Student: How does a small binder grip a site where aromatic and aliphatic side chains lie among serines and glutamates? The target is a CarboxypepD_reg-like domain-containing protein from Dokdonia, possibly just one domain of it.

Target: MSYGQIEIRGKVISEYTKEPIWTGYEIKPNIEKHPISYSSEDGSYLIEYLEPNKEYEIILLVYGYEKPLKYIVKTNNGITYKDFLIEPNCNWKTKAQNDWDTSKAQFLLFGSIAPIMNTKADDSFEKKYGIEYFDFGCQPPTFECIIMYNEKIAELMDEKYGKTWRDKARKDIIGL

Starting 66-residue minibinder: MSEIFKKSLDKAYFIYDLFKEKGYEGLVNMMLNKDHKAQIDFKENTVKLIDAKTKEVLEEAKLPEQ

Co-folded model of the target and the binder:
């Protein structure tokens, strides 16, 4: 009697955005056949060469999380399918509301290498609406947190000003 | 160099910088799609494109030393 290769497969997906998360993963017990791996852009991951009917600890190295996320998965006699829905590690809707209430609201940006500089139109937007564009540079927090913040500020802007402000805003606000 | 490998090098550079700073000297795999994966070797400073089914090395590049 012969069983096929024992594997774990699945996707890593943000519970908040419903989009795939590109993340590193490991498995314990850790052996030479299981180096640290990164998922594909569609969130797919694969762990091969496992034992059947055994509990393993899968460790996700999600960017922006202070600690790795750990999950117990038990293999079957073939391919075990397990998706991970990753909850946000933050509550930046509350942070956004507090900033709005204290006239410190921002729209969050991420410029990869070069800092994002305001144009004259950007300066006028900030002055008119009391919003500051903020660029995290090369060390941003988790994208889910940024999206939560910007969506909440956009909701508050819509409530106060209607939707016409959107035509004048930068096009690179994360999540919008 | 194939387009899949070119695109994987950008991600490999990001992972390389992230792990090299921490002194990592092992292997890191990257699942690219169902047909391809890449492997970063931090001792050899190489990235290899690997056929996921046959396990053959299809392309290889040297990472810049830093």

Tutor: It has to cover the greasy groups while satisfying the polar ones. All structures and binding effects here are computed, not measured. Every swap is in the binder, and the residues it touches are the target's. Each step is compared with the parent, the best design so far.

Student: Step one puts isoleucine, alanine, phenylalanine and tyrosine in place of Lys11, Phe14, Ile15 and Phe19, respectively. On the binder's helix, the first three touch the target's Trp22, Lys11 pairs with Glu41, Ile15 and Phe19 meet Tyr38, and Phe19 also meets Ile36.

Tutor: This is a much poorer predicted binder, with no reliable docking. Reshaping so much of the helix face may spoil its fit.

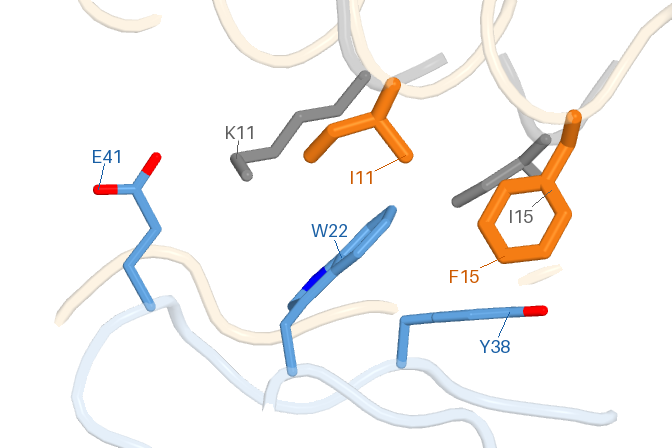
Isoleucine 11 and phenylalanine 15 overlaid on the parent's pose near Trp22, Tyr38 and Glu41, with old side chains gray, new ones orange and target residues blue. Only one of the repeated predictions is pictured each time, with dashes for its possible hydrogen bonds; a bond that most other predictions lack is treated as absent in the text.

Student: What about histidine in place of Phe14, alanines in place of Leu27 and Asn29, and lysine in place of Met31? Phe14 touches Trp22, and Leu27 grazes Pro35 and Ile36. Asn29 and Met31 form backbone hydrogen bonds along Ile36, Tyr38 and Ser40, and Met31 covers Ser44, Tyr45 and Leu46.

Tutor: These should hurt badly, and the binder's placement becomes uncertain. A charge against that partly greasy patch is one suspect.

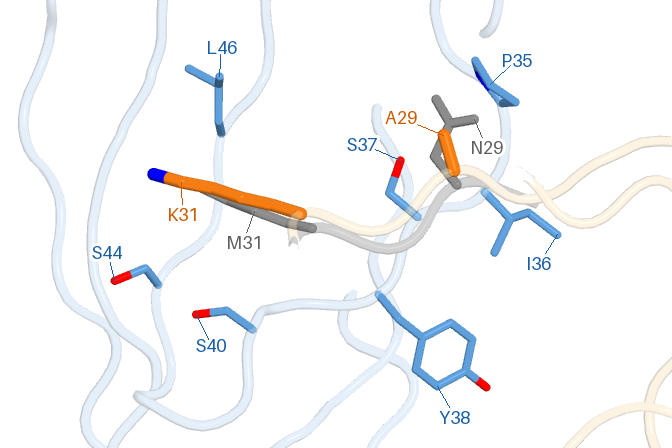
Lysine 31 and alanine 29 overlaid on the parent's pose near Ser37, Tyr38 and Leu46.

Student: And tryptophan in place of Ile15, which contacts Trp22 and Tyr38, with histidine in place of Lys55, which pairs with Glu48?

Tutor: Predicted binding falls sharply, leaving no trustworthy pose. The indole may crowd the target's rings, and histidine is usually uncharged.

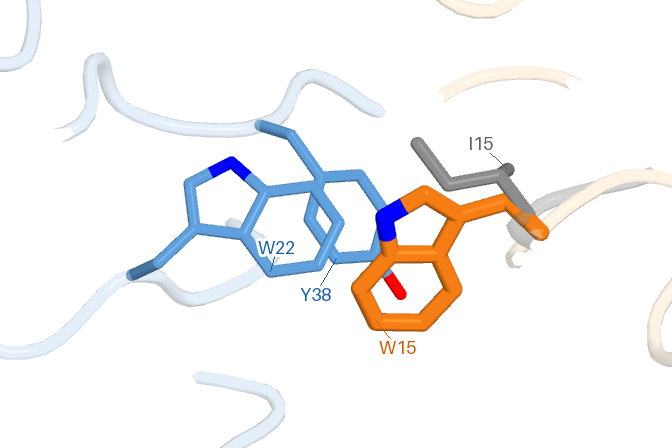
Tryptophan 15 overlaid on the parent's pose beside Trp22 and Tyr38.

Student: Take glutamate in place of Lys11, the partner of Glu41, and leucine in place of Met30, which rests on Tyr38.

Tutor: The pair is expected to hurt greatly, and no clear pose emerges. Glu11 might repel the target's Glu41.

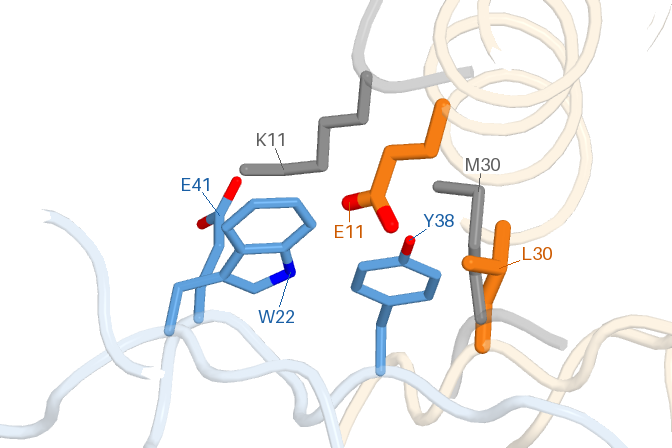
Glutamate 11 and leucine 30 with Trp22, Tyr38 and Glu41.

Student: Suppose leucine goes in place of Phe19 and tryptophan in place of Met30. Both old residues touch Tyr38, and Phe19 also touches Ile36.

Tutor: Again a far poorer predicted binder, without a dependable fit. Tryptophan may be too bulky there.

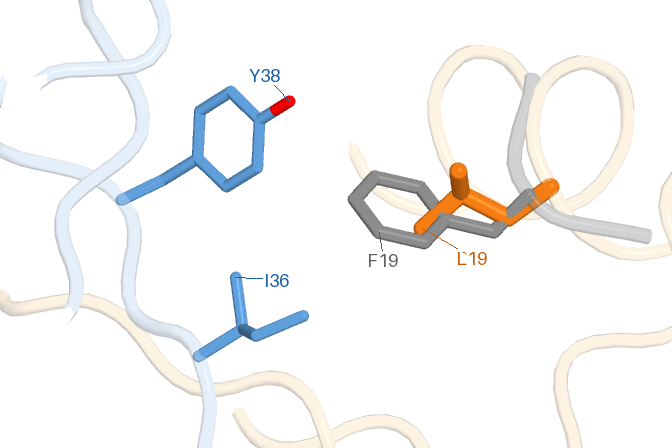
Leucine 19 overlaid on the parent's pose near Ile36 and Tyr38.

Student: How about valine in place of Phe14, against Trp22, and tryptophan in place of Val28, against Ile36 and Tyr38?

Tutor: A heavy loss is predicted, and docking is unresolved. Perhaps one swap uncovers Trp22 while the other pushes the paired backbones apart.

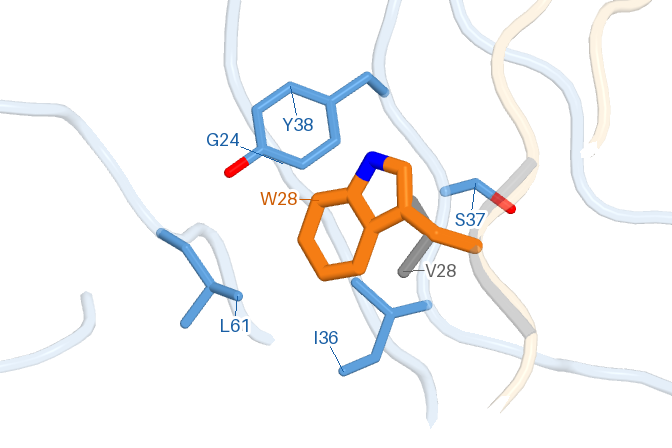
Tryptophan 28 overlaid on the parent's pose near Ile36, Ser37 and Tyr38.

Student: Next come leucines in place of Met30, on Tyr38, and Met31, on Ser44, Tyr45 and Leu46.

Tutor: This is a better predicted binder and becomes the parent. Leu30 reaches Trp22 as well as Tyr38, while Leu31 keeps the backbone bonds but loses Leu46. Leucine is less flexible than methionine, so it may cost less to fix in place. Since Leu30 is accepted here, Glu11 looks the likelier problem in step four.

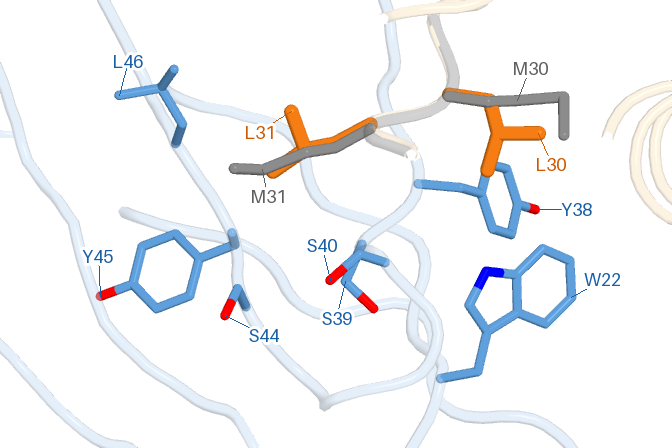
Leucines 30 and 31 with Trp22, Tyr38, Ser44 and Tyr45.

Student: Now arginine in place of Lys11, which in this parent touches Trp22 and Glu41 without a salt bridge, and histidine in place of Phe19, on Ile36 and Tyr38.

Tutor: Together they are expected to help, and both carry forward. Arg11 forms a salt bridge with Glu41, and His19 hydrogen-bonds to Tyr38. Either polar link could explain the gain.

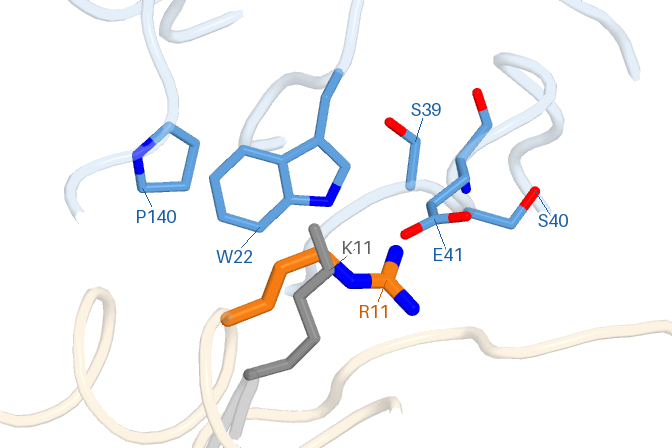
Arginine 11 near Trp22 and Glu41.

Student: What of lysine in place of Arg11 and glutamine in place of the binder's Lys37, which pair with Glu41 and Glu48, respectively?

Tutor: Predicted binding is essentially unchanged, so the parent stays. Both salt bridges go, as does Leu30's contact with Trp22. Neither bridge seems essential, which hints that His19 matters more in step eight.

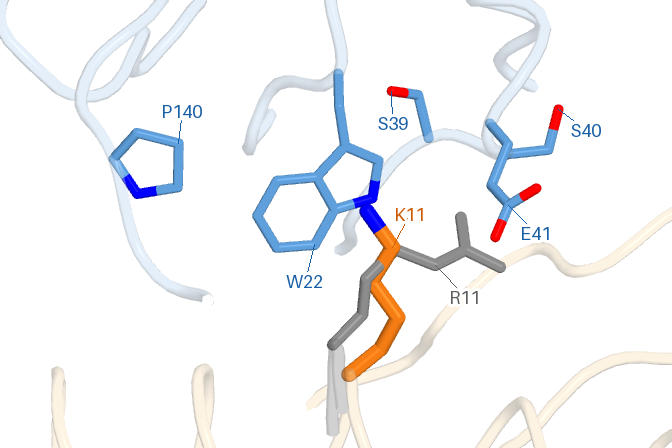
Lysine 11 replacing arginine near Trp22 and Glu41.

Student: Consider asparagine in place of Asp10, which only brushes Ile113, and threonine in place of Leu30, which touches Trp22 and Tyr38.

Tutor: That gives a poorer predicted binder. Thr30 stays on Tyr38 and hydrogen-bonds to its backbone, but misses Trp22. The binder's Lys7, Leu18 and Leu31 gain contacts, apparently too little to offset the smaller nonpolar surface at 30.

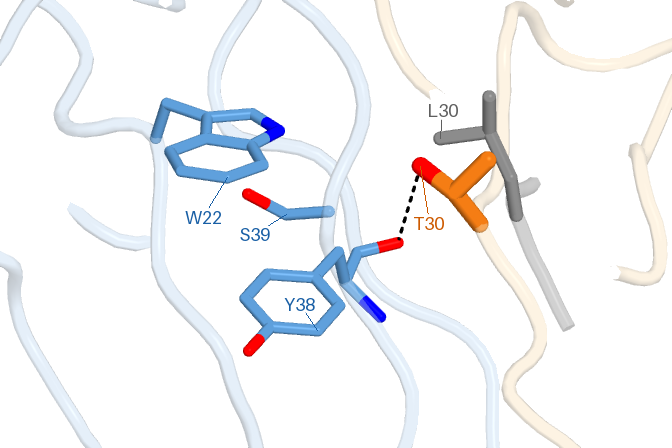
Threonine 30 with Trp22, Tyr38 and Ser39.

Student: And lysine in place of Asn29, which lies on Ser37 and bonds to the target's backbone, plus tyrosine in place of Leu30, against the two rings?

Tutor: Expect these to hurt severely. With no credible pose, I can only suspect that tyrosine overfills leucine's space.

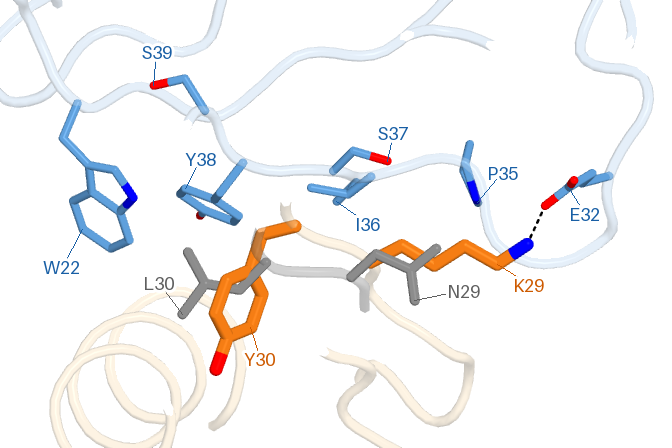
Lysine 29 and tyrosine 30 with Trp22, Ser37 and Tyr38.

Student: Then lysine in place of Phe14, now touching Trp22, Tyr63 and Pro140, and tyrosine in place of Ile15, on Trp22 and Tyr38?

Tutor: The variant is a much poorer predicted binder and finds no convincing position. Charge in a nonpolar cluster or crowding at 15 could be responsible.

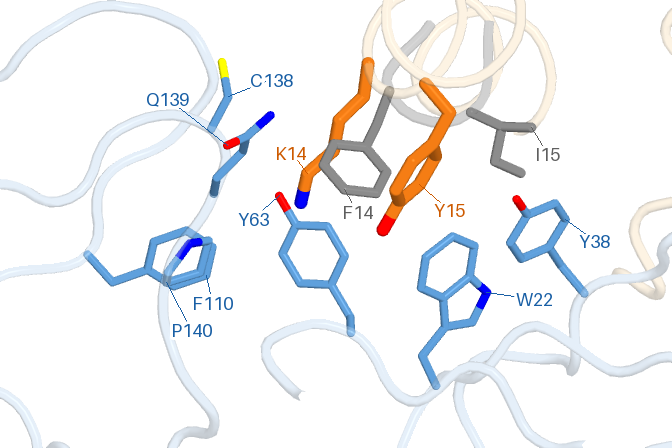
Lysine 14 and tyrosine 15 with Trp22, Tyr38, Tyr63 and Pro140.

Student: What if lysine goes in place of Leu30, on Trp22 and Tyr38, and valine in place of Lys55, which pairs with Glu48 and hydrogen-bonds to Tyr49?

Tutor: The predicted loss is large. Lys30 touches Tyr38 and bonds to Ser39's backbone, but both it and Arg11 leave Trp22, although the binder's Leu18 reaches that ring. Val55 merely rests on Tyr49. A charge beside the rings and the lost polar links may both cost.

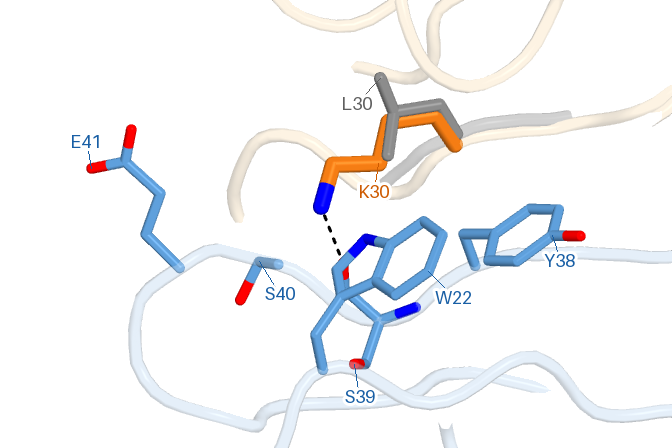
Lysine 30 with Trp22, Tyr38 and Ser39.

Student: Try lysine in place of Arg11, valine in place of Ala12, lysine in place of Leu27 and isoleucine in place of Ala52. Arg11 meets Trp22 and Glu41, Leu27 skims Pro35 and Ile36, and neither alanine has a lasting contact.

Tutor: The set is expected to help and becomes the parent. Ile52 now contacts Leu46, and Leu31 adds Leu46 and Ser40. Lys11 retains only Trp22, while Val12 and Lys27 make little or no contact. Burying Leu46 is a plausible reason, though no swap is isolated.

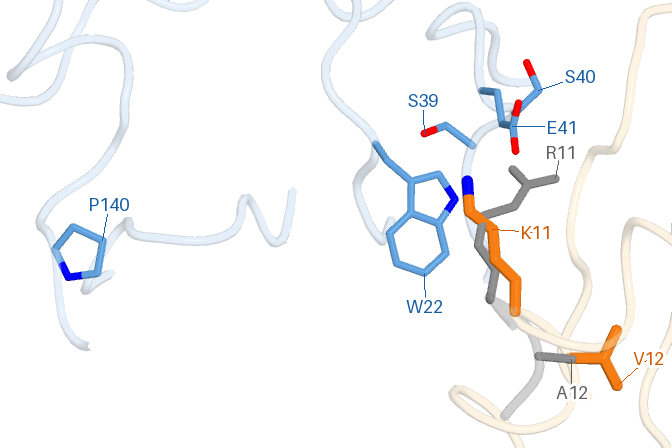
Lysine 11 and valine 12 with Trp22 and Glu41.

Student: How do methionine in place of Leu31 and arginine in place of Ile52 fare? Both old residues cover Leu46, and Leu31 also touches Ser40, Ser44 and Tyr45.

Tutor: They make a poorer predicted binder. Met31 loses Ser44, Tyr45 and Leu46, Arg52 hardly reaches Leu46, and the binder's Lys37 loses Glu48. Uncovering the Leu46 patch probably contributes.

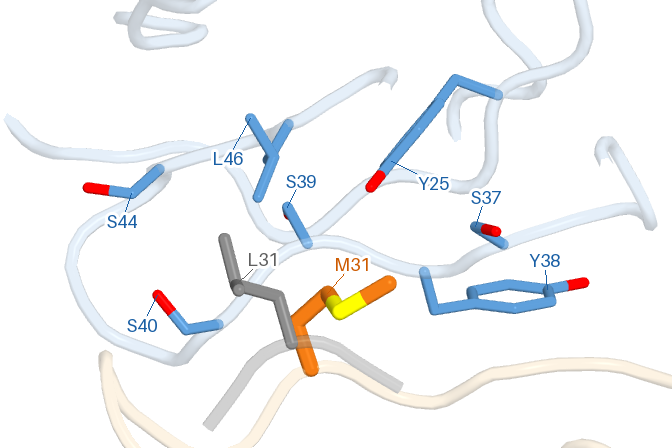
Methionine 31 with Ser40, Ser44 and Leu46.

Student: Take methionine in place of His19, phenylalanines in place of Leu31 and Ile52, and asparagine in place of Lys55. His19 bonds to Tyr38, Leu31 and Ile52 cover Leu46, and Lys55 pairs with Glu48.

Tutor: These are expected to hurt substantially. Both phenylalanines still touch Leu46 and Asn55 bonds to Tyr49, but Met19 only grazes Ile36 and Tyr38. Losing the His19 hydrogen bond and the Lys55 salt bridge may outweigh the packing.

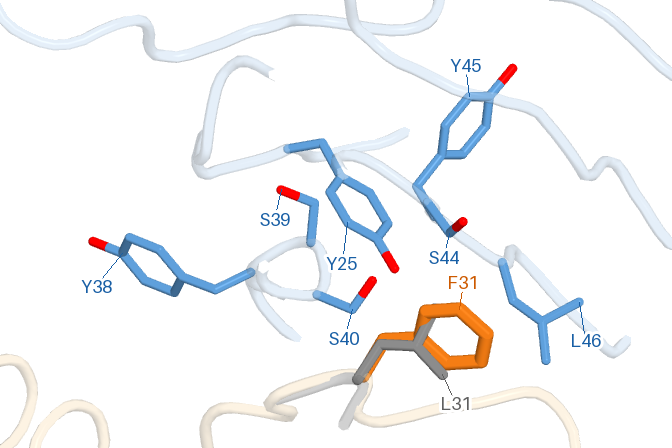
Phenylalanine 31 with Ser44, Tyr45 and Leu46.

Student: Which design comes out on top?

Tutor: The one from step fourteen, a far better predicted binder than the start, with a confidently modelled interface. It carries Val12, His19, Lys27, Leu30, Leu31 and Ile52, with lysine back at 11.

Final sequence: MSEIFKKSLDKVYFIYDLHKEKGYEGKVNLLLNKDHKAQIDFKENTVKLIDIKTKEVLEEAKLPEQ

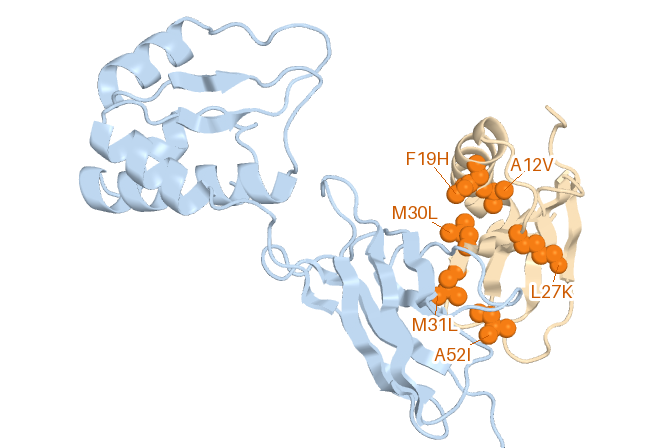
The final complex, with the target pale blue, the binder pale orange and side chains that differ from the start as orange spheres.

Student: So what does this target want?

Tutor: The predictions favor a binder strand whose residues 29 and 31 hydrogen-bond to the target's backbone at Ile36 and Tyr38. Around the target's Trp22 and Tyr38, they favor phenylalanine at 14, compact aliphatic side chains at 15, 28 and 30, and a hydrogen-bonding histidine at 19. Leu31 and Ile52 cover the target's Leu46, and lysines at 37 and 55 meet Glu48, though the one at 37 seems dispensable. Position 11 accepts lysine or arginine.

They disfavor glutamate at 11, large rings at 15, 28 or 30, polar side chains at 30, and charges at 14, 31 or 52. Each of these comes with other swaps, so the individual warnings remain inferences.